The target is acylphosphatase, with the sequence: MKRVRVIVSGRVQGVGFRYFVQEQAYRFSIKGYVKNMPGGSVEIDAEGEEKQLDNFLAACRRGTVHAQIDKFVVKQIPEYGYTRFRIRHCSDF

The starting antibody Fv, numbered sequentially along each chain, is: VH: QVQLVQSGAEVKKPGASVKVSCKASGYTFTNYIMNWVRQAPGQGLEWMGEILLFLGSAYYDEKFQGRVTMTRDTSISTAYMELSRLRSDDTAVYYCAREDFSIPGGLDYWGQGTTVTVSS VL: DIQMTQSPSFLSASVGDRVTITCRASQSIYIHLAWYQQKPEKAPKRLIYKASRLASGVPSRFSGSGSGTEFTLTISSLQPEDFATYYCQQLDNRPHTFGQGTKLEIK

Modelled complex:
Amino acid sequence: MKRVRVIVSGRVQGVGFRYFVQEQAYRFSIKGYVKNMPGGSVEIDAEGEEKQLDNFLAACRRGTVHAQIDKFVVKQIPEYGYTRFRIRHCSDF
Amino acid sequence: QVQLVQSGAEVKKPGASVKVSCKASGYTFTNYIMNWVRQAPGQGLEWMGEILLFLGSAYYDEKFQGRVTMTRDTSISTAYMELSRLRSDDTAVYYCAREDFSIPGGLDYWGQGTTVTVSS
Amino acid sequence: DIQMTQSPSFLSASVGDRVTITCRASQSIYIHLAWYQQKPEKAPKRLIYKASRLASGVPSRFSGSGSGTEFTLTISSLQPEDFATYYCQQLDNRPHTFGQGTKLEIK
């Protein structure tokens, strides 16, 4: 089990990217969250088995025809123990 | 300055194994994907696989039928590719090439290549 | 596996010519394509990434275009140092396949 924080920059808000990330998380059994950040980036907090986490990151890094990714910064962080993957909104503070 | 320095040329007999090293310098090693690409004499580029240096997971082209293993040692910033059960058609130049994980865009720096000759 | 087909495989041209090399993918790869230049007995050098973005230090006479299944590399005015073999590579899905190459020689 590994956990990463990802900051995704580019045309990534308002283009269905968070739903795409959630779909990939279900596909690869990843737990955590994705949310829009102030300033236009997207944050992904992802936890899962190492190989599945790598597959998830590769899929998200590729992006979509509508979500144009300019930068995809990954940092490993201590495990948390998420049980689901969620789209977070500002109201979820 | 970014450098990828590979181990020297190898001459092998069929059935043997070869392990090629690729030592990286001038950047944060674990922020990248190391790719291995080979080129037979007079032929084009052939992607062999990649290793995500961050987590250590590797992915291979099925053409190598479980004969290839890609590893890394983060303490010395070195990636390795091992090819076993060598055949004469494995004679090629073997390249390591890095891919920036943070900025998707293919293979931005390449090693000098390692010539592997397989002959009886 | 995604097949990458370059055309032409061989091209003869003169210094100063405009040259176009085409790369076709067997399925959509959106913009996940890079172009490389390789000179004899040297490692490849990346020219273009994301189909159209010029890599650092690459002369502006090189340009790339396309999306989906059809991509082009254009050299607007050939220089003596541009005679080389050119490869495309898709980075959409593993394995990250290369085209067969286009050898550009002096006429």

All structures and binding outcomes described here are computer predictions, not measurements.

The first variant carries light K50M, which replaces a CDR-L2 lysine that hydrogen-bonds to the backbone of target I69. Predicted affinity falls sharply, and the starting design remains the current lead. No reliable bound structure emerges, so the cause is uncertain, although removing a positive charge near target D70 may contribute.

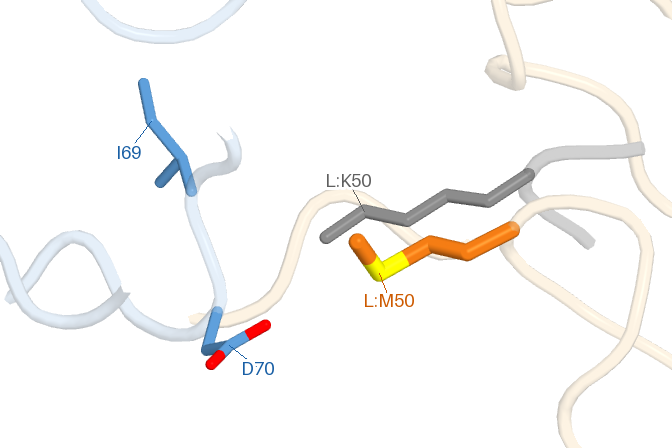
Light K50M near target I69 and D70, with the old side chain in gray, the new one in orange and target residues in blue. Throughout, dashed lines are the polar contacts of just the one model drawn; the text goes by what most predictions agree on, which may be fewer bonds.

Heavy F54L changes a CDR-H2 phenylalanine that rests against target V4, V74, K75 and Q76. Predicted affinity rises, and this variant becomes the current lead. Leucine keeps only the contacts with V74 and Q76, which suggests that a smaller hydrophobic group fits these target strands more comfortably than a broad ring.

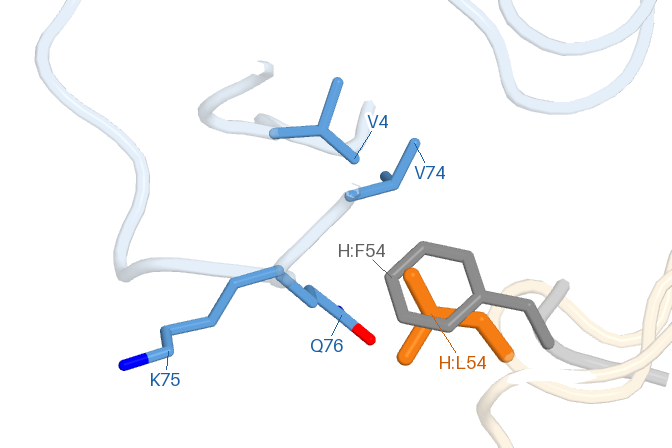
Heavy F54L with target V4, V74, K75 and Q76.

In the same loop, heavy G56L adds a side chain where glycine only grazes target E50. The mutation lowers predicted affinity and is dropped. Leucine engages E50 no more closely, and heavy L55 loses its packing against target K2, although light Y30 gains packing against target Q68 and light K50 a salt bridge to target D70. The loop may need glycine's backbone freedom to seat its neighbors.

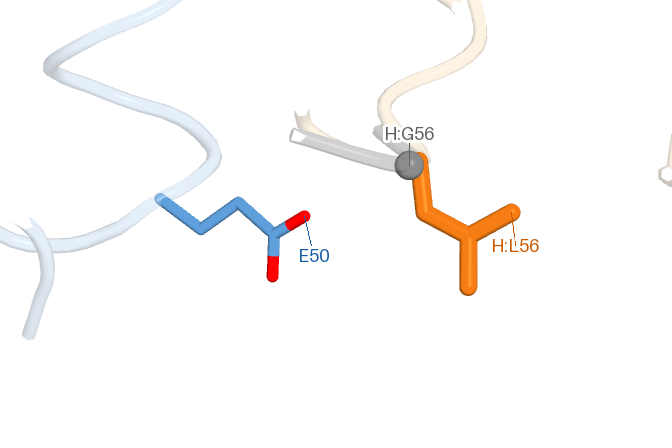
Heavy G56L beside target E50.

Heavy S102A removes the hydroxyl from a CDR-H3 residue that touches target V73 and forms a backbone-to-backbone hydrogen bond with target F72. With a rise in predicted affinity, the mutation joins the current lead. Alanine preserves both interactions, and its methyl group is probably a better neighbor for valine than a hydroxyl with no partner on the target.

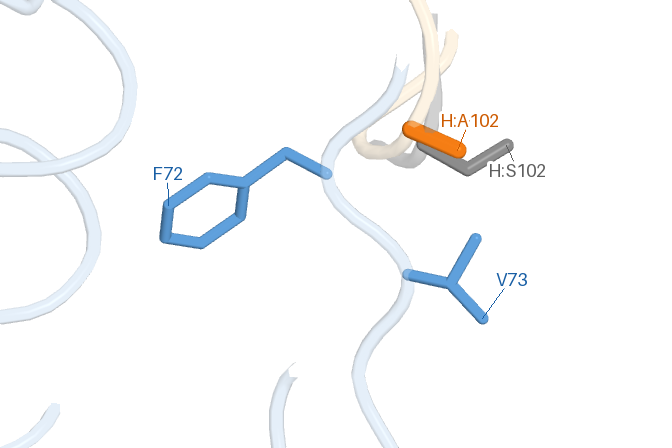
Heavy S102A with target F72 and V73.

Heavy N31L alters a CDR-H1 asparagine that has no consistent contact with the target. Predicted affinity falls, so asparagine stays. Leucine merely brushes target V74, perhaps burying too little surface to offset a hydrophobic group at the interface edge.

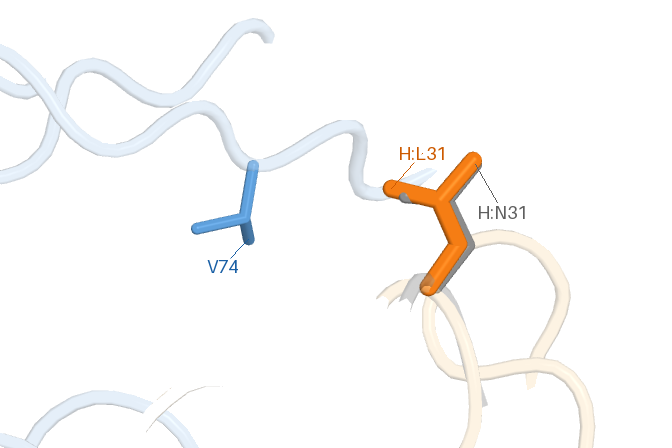
Heavy N31L near target V74.

Light R94S shortens a CDR-L3 arginine that, in the current lead, only lightly touches target N55 and A58. A steep fall in predicted affinity follows, and the variant is set aside. The complex cannot be modelled with confidence. Such marginal contacts do not explain so large a loss, though arginine's charge may act over a longer range.

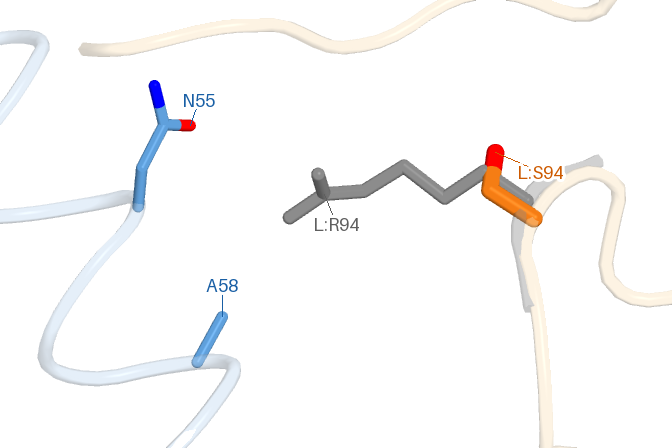
Light R94S with target N55 and A58.

Heavy S57A changes a CDR-H2 serine that sits against target D54 and hydrogen-bonds to it through both backbone and side chain. Predicted affinity falls, and serine is retained. Alanine keeps the packing and the backbone bond but has no hydroxyl to offer, while heavy A58 and Y59 lose their contacts with target K51. The hydroxyl likely both satisfies the aspartate and steadies this stretch of the loop.

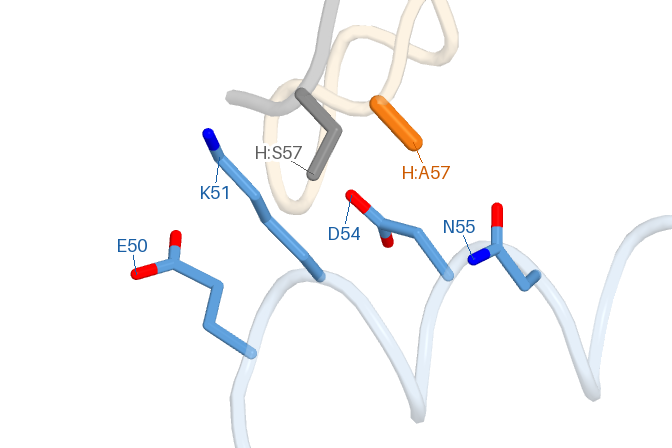
Heavy S57A among target E50, K51, D54 and N55.

Heavy P104I replaces a CDR-H3 proline lying against target R61. Predicted affinity rises, and the mutation is carried forward. Isoleucine still contacts R61, and the backbone of heavy I103 gains a hydrogen bond to that arginine. Removing the proline ring may let the loop settle around R61. This apparently outweighs the loss of contacts from heavy A102, light K50 and light R53 to target V73, I69 and D70, respectively.

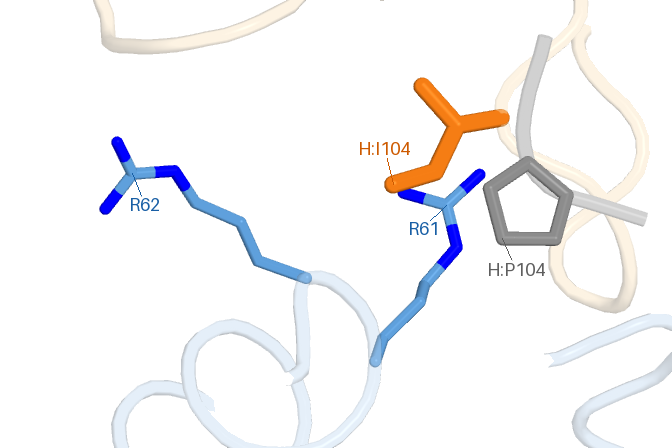
Heavy P104I with target R61 and R62.

Light D92Y replaces a CDR-L3 aspartate that packs against target R62 and forms a salt bridge with it. Predicted affinity falls far below that of the current lead, which stands. Tyrosine keeps the packing but loses the salt bridge, while light K50 regains its bond to the backbone of target I69. An aromatic ring seems a poor substitute for a negative charge beside this arginine.

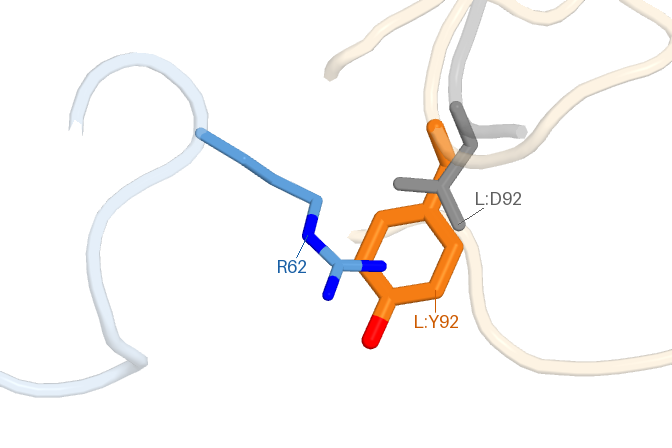
Light D92Y beside target R62.

Heavy D100T changes a CDR-H3 aspartate whose backbone hydrogen-bonds to target R61. The result is a large fall in predicted affinity, and threonine is not kept. The backbone bond survives, heavy I104 gains contact with target R62, and light K50 bonds to target I69, while heavy Y59 loses contact with target K51. These shifts do not readily explain the loss; threonine's branching next to the backbone may strain the loop.

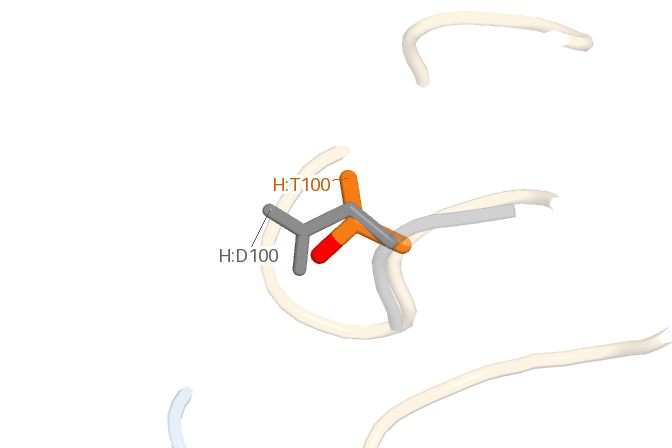
Heavy D100T, with no target residue close enough to be drawn.

Heavy G105T replaces a CDR-H3 glycine that makes no persistent target contact. Predicted affinity falls steeply, leaving the current lead in place. No dependable binding arrangement is found. The loop may require backbone angles or a tight space that glycine tolerates and threonine does not.

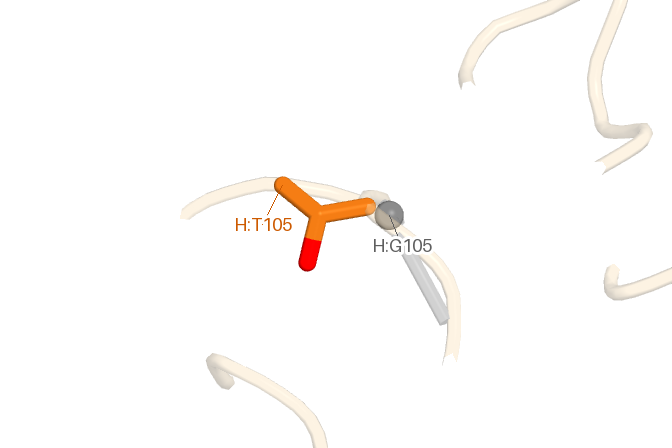
Heavy G105T, with no target residue within drawing range.

Heavy I103S puts a small polar side chain at a CDR-H3 position that bonds to target R61 through its backbone. This greatly lowers predicted affinity and is discarded. The antibody can no longer be placed reliably on the target. Because serine has the same backbone groups, isoleucine's bulk presumably matters for holding the loop in shape.

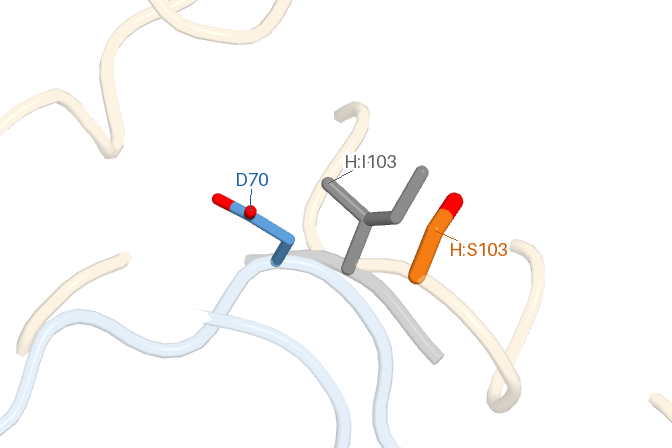
Heavy I103S near target D70.

Heavy L52F+E99R+I104V changes a CDR-H2 leucine touching target D54, a CDR-H3 glutamate salt-bridged to target R61, and the isoleucine resting on that same arginine. Predicted affinity falls sharply, and none of the mutations is kept. The variant yields no trustworthy complex. Repulsion between heavy R99 and target R61 is a plausible cause, but the effects of the three mutations cannot be separated.

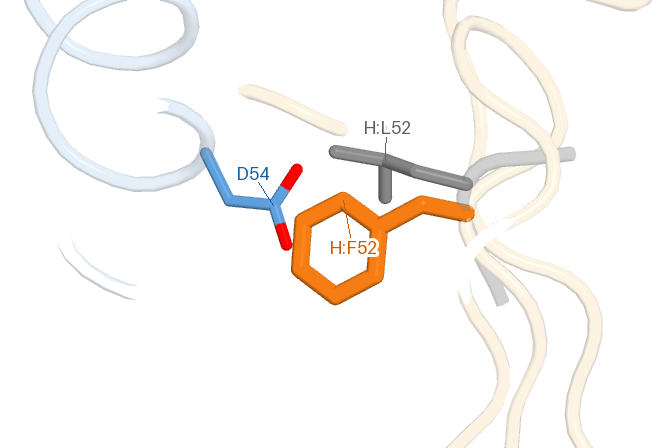
Heavy L52F beside target D54.

Heavy N31D+D100L+F101L spans CDR-H1 and CDR-H3. In the current lead, heavy N31 skims target V74, the backbones of heavy D100 and F101 bond to target R61, and F101 packs against target L57, R61, F72 and V74. Predicted affinity rises, and all three mutations enter the current lead.

Heavy D31 has no stable target contact, both backbone bonds persist, and heavy L101 packs only against V74. Light R94 gains a salt bridge to target D54 and a hydrogen bond to target N55, whereas heavy L52 and L55 lose contact with D54, and heavy Y59 with target K51. The antibody may sit in a slightly different, more favorable position, but no single mutation can be credited.

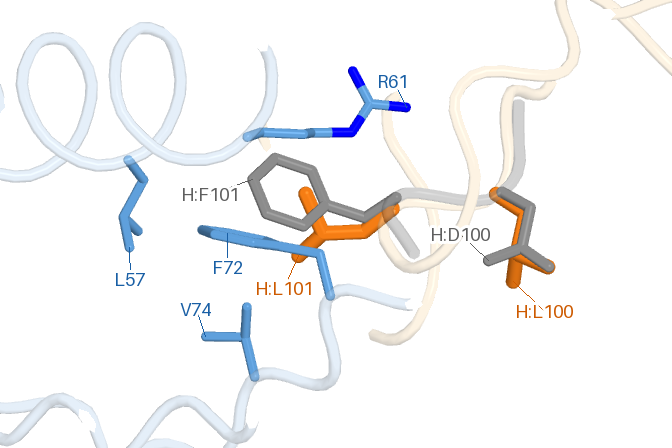
Heavy D100L+F101L with target L57, R61, F72 and V74.

Heavy L101V shortens the leucine that contacts target V74 and bonds through its backbone to target R61. Predicted affinity falls by a wide margin, so leucine stays. No convincing bound structure is obtained. Valine may be too short to reach V74, or its branching near the backbone may distort the loop around R61.

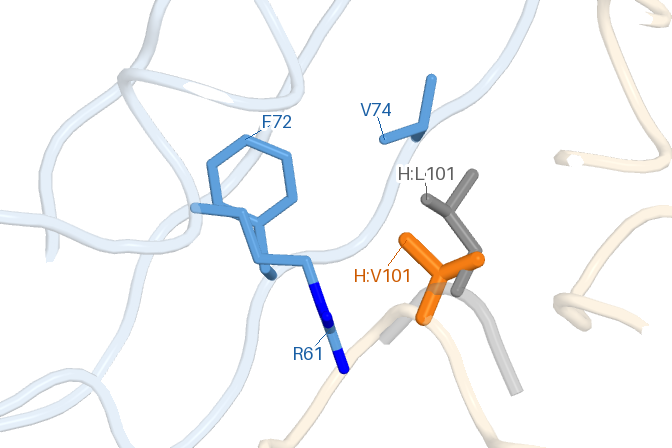
Heavy L101V with target R61, F72 and V74.

The best design overall carries heavy N31D+F54L+D100L+F101L+S102A+P104I with an unchanged light chain. Its predicted affinity is far above that of the starting design, and its interface is modelled with confidence.

Its sequence is: VH: QVQLVQSGAEVKKPGASVKVSCKASGYTFTDYIMNWVRQAPGQGLEWMGEILLLLGSAYYDEKFQGRVTMTRDTSISTAYMELSRLRSDDTAVYYCARELLAIIGGLDYWGQGTTVTVSS VL: DIQMTQSPSFLSASVGDRVTITCRASQSIYIHLAWYQQKPEKAPKRLIYKASRLASGVPSRFSGSGSGTEFTLTISSLQPEDFATYYCQQLDNRPHTFGQGTKLEIK

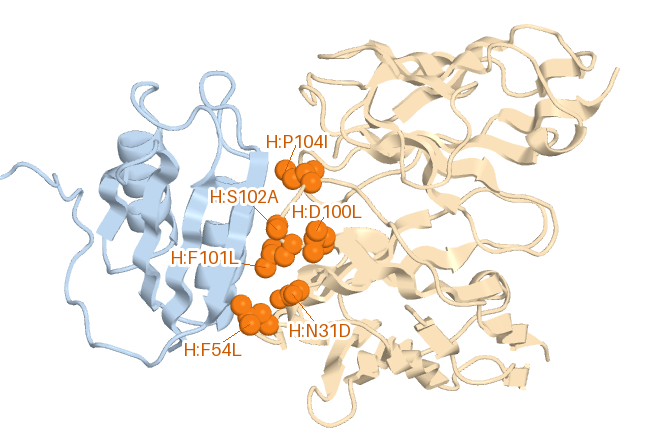
The whole final complex, with the target in pale blue, the antibody in pale orange and side chains that differ from the start as orange spheres.

The predictions favor a binder that surrounds target R61 with CDR-H3, using an acidic side chain at heavy 99, backbone hydrogen bonds from heavy 100, 101 and 103, and isoleucine rather than proline at heavy 104. Along the target strand from F72 to Q76, they favor modest aliphatic side chains: leucine at heavy 54, and alanine at heavy 102, whose backbone pairs with F72. Leucines at heavy 100 and 101 and aspartate at heavy 31 are supported only as a set.

Elsewhere on the target helix, polar partners are preferred: serine at heavy 57 for target D54, arginine at light 94 for target D54 and N55, and aspartate at light 92 beside target R62, although that last pair shows only packing in the final model.

The predictions disfavor leucine at heavy 31, methionine in place of light K50, threonine at heavy 100 and valine at heavy 101, and a positive charge at heavy 99 is suspect. They also favor keeping heavy G56, I103 and G105, which offer the target little or no side-chain contact but probably shape the binding loops.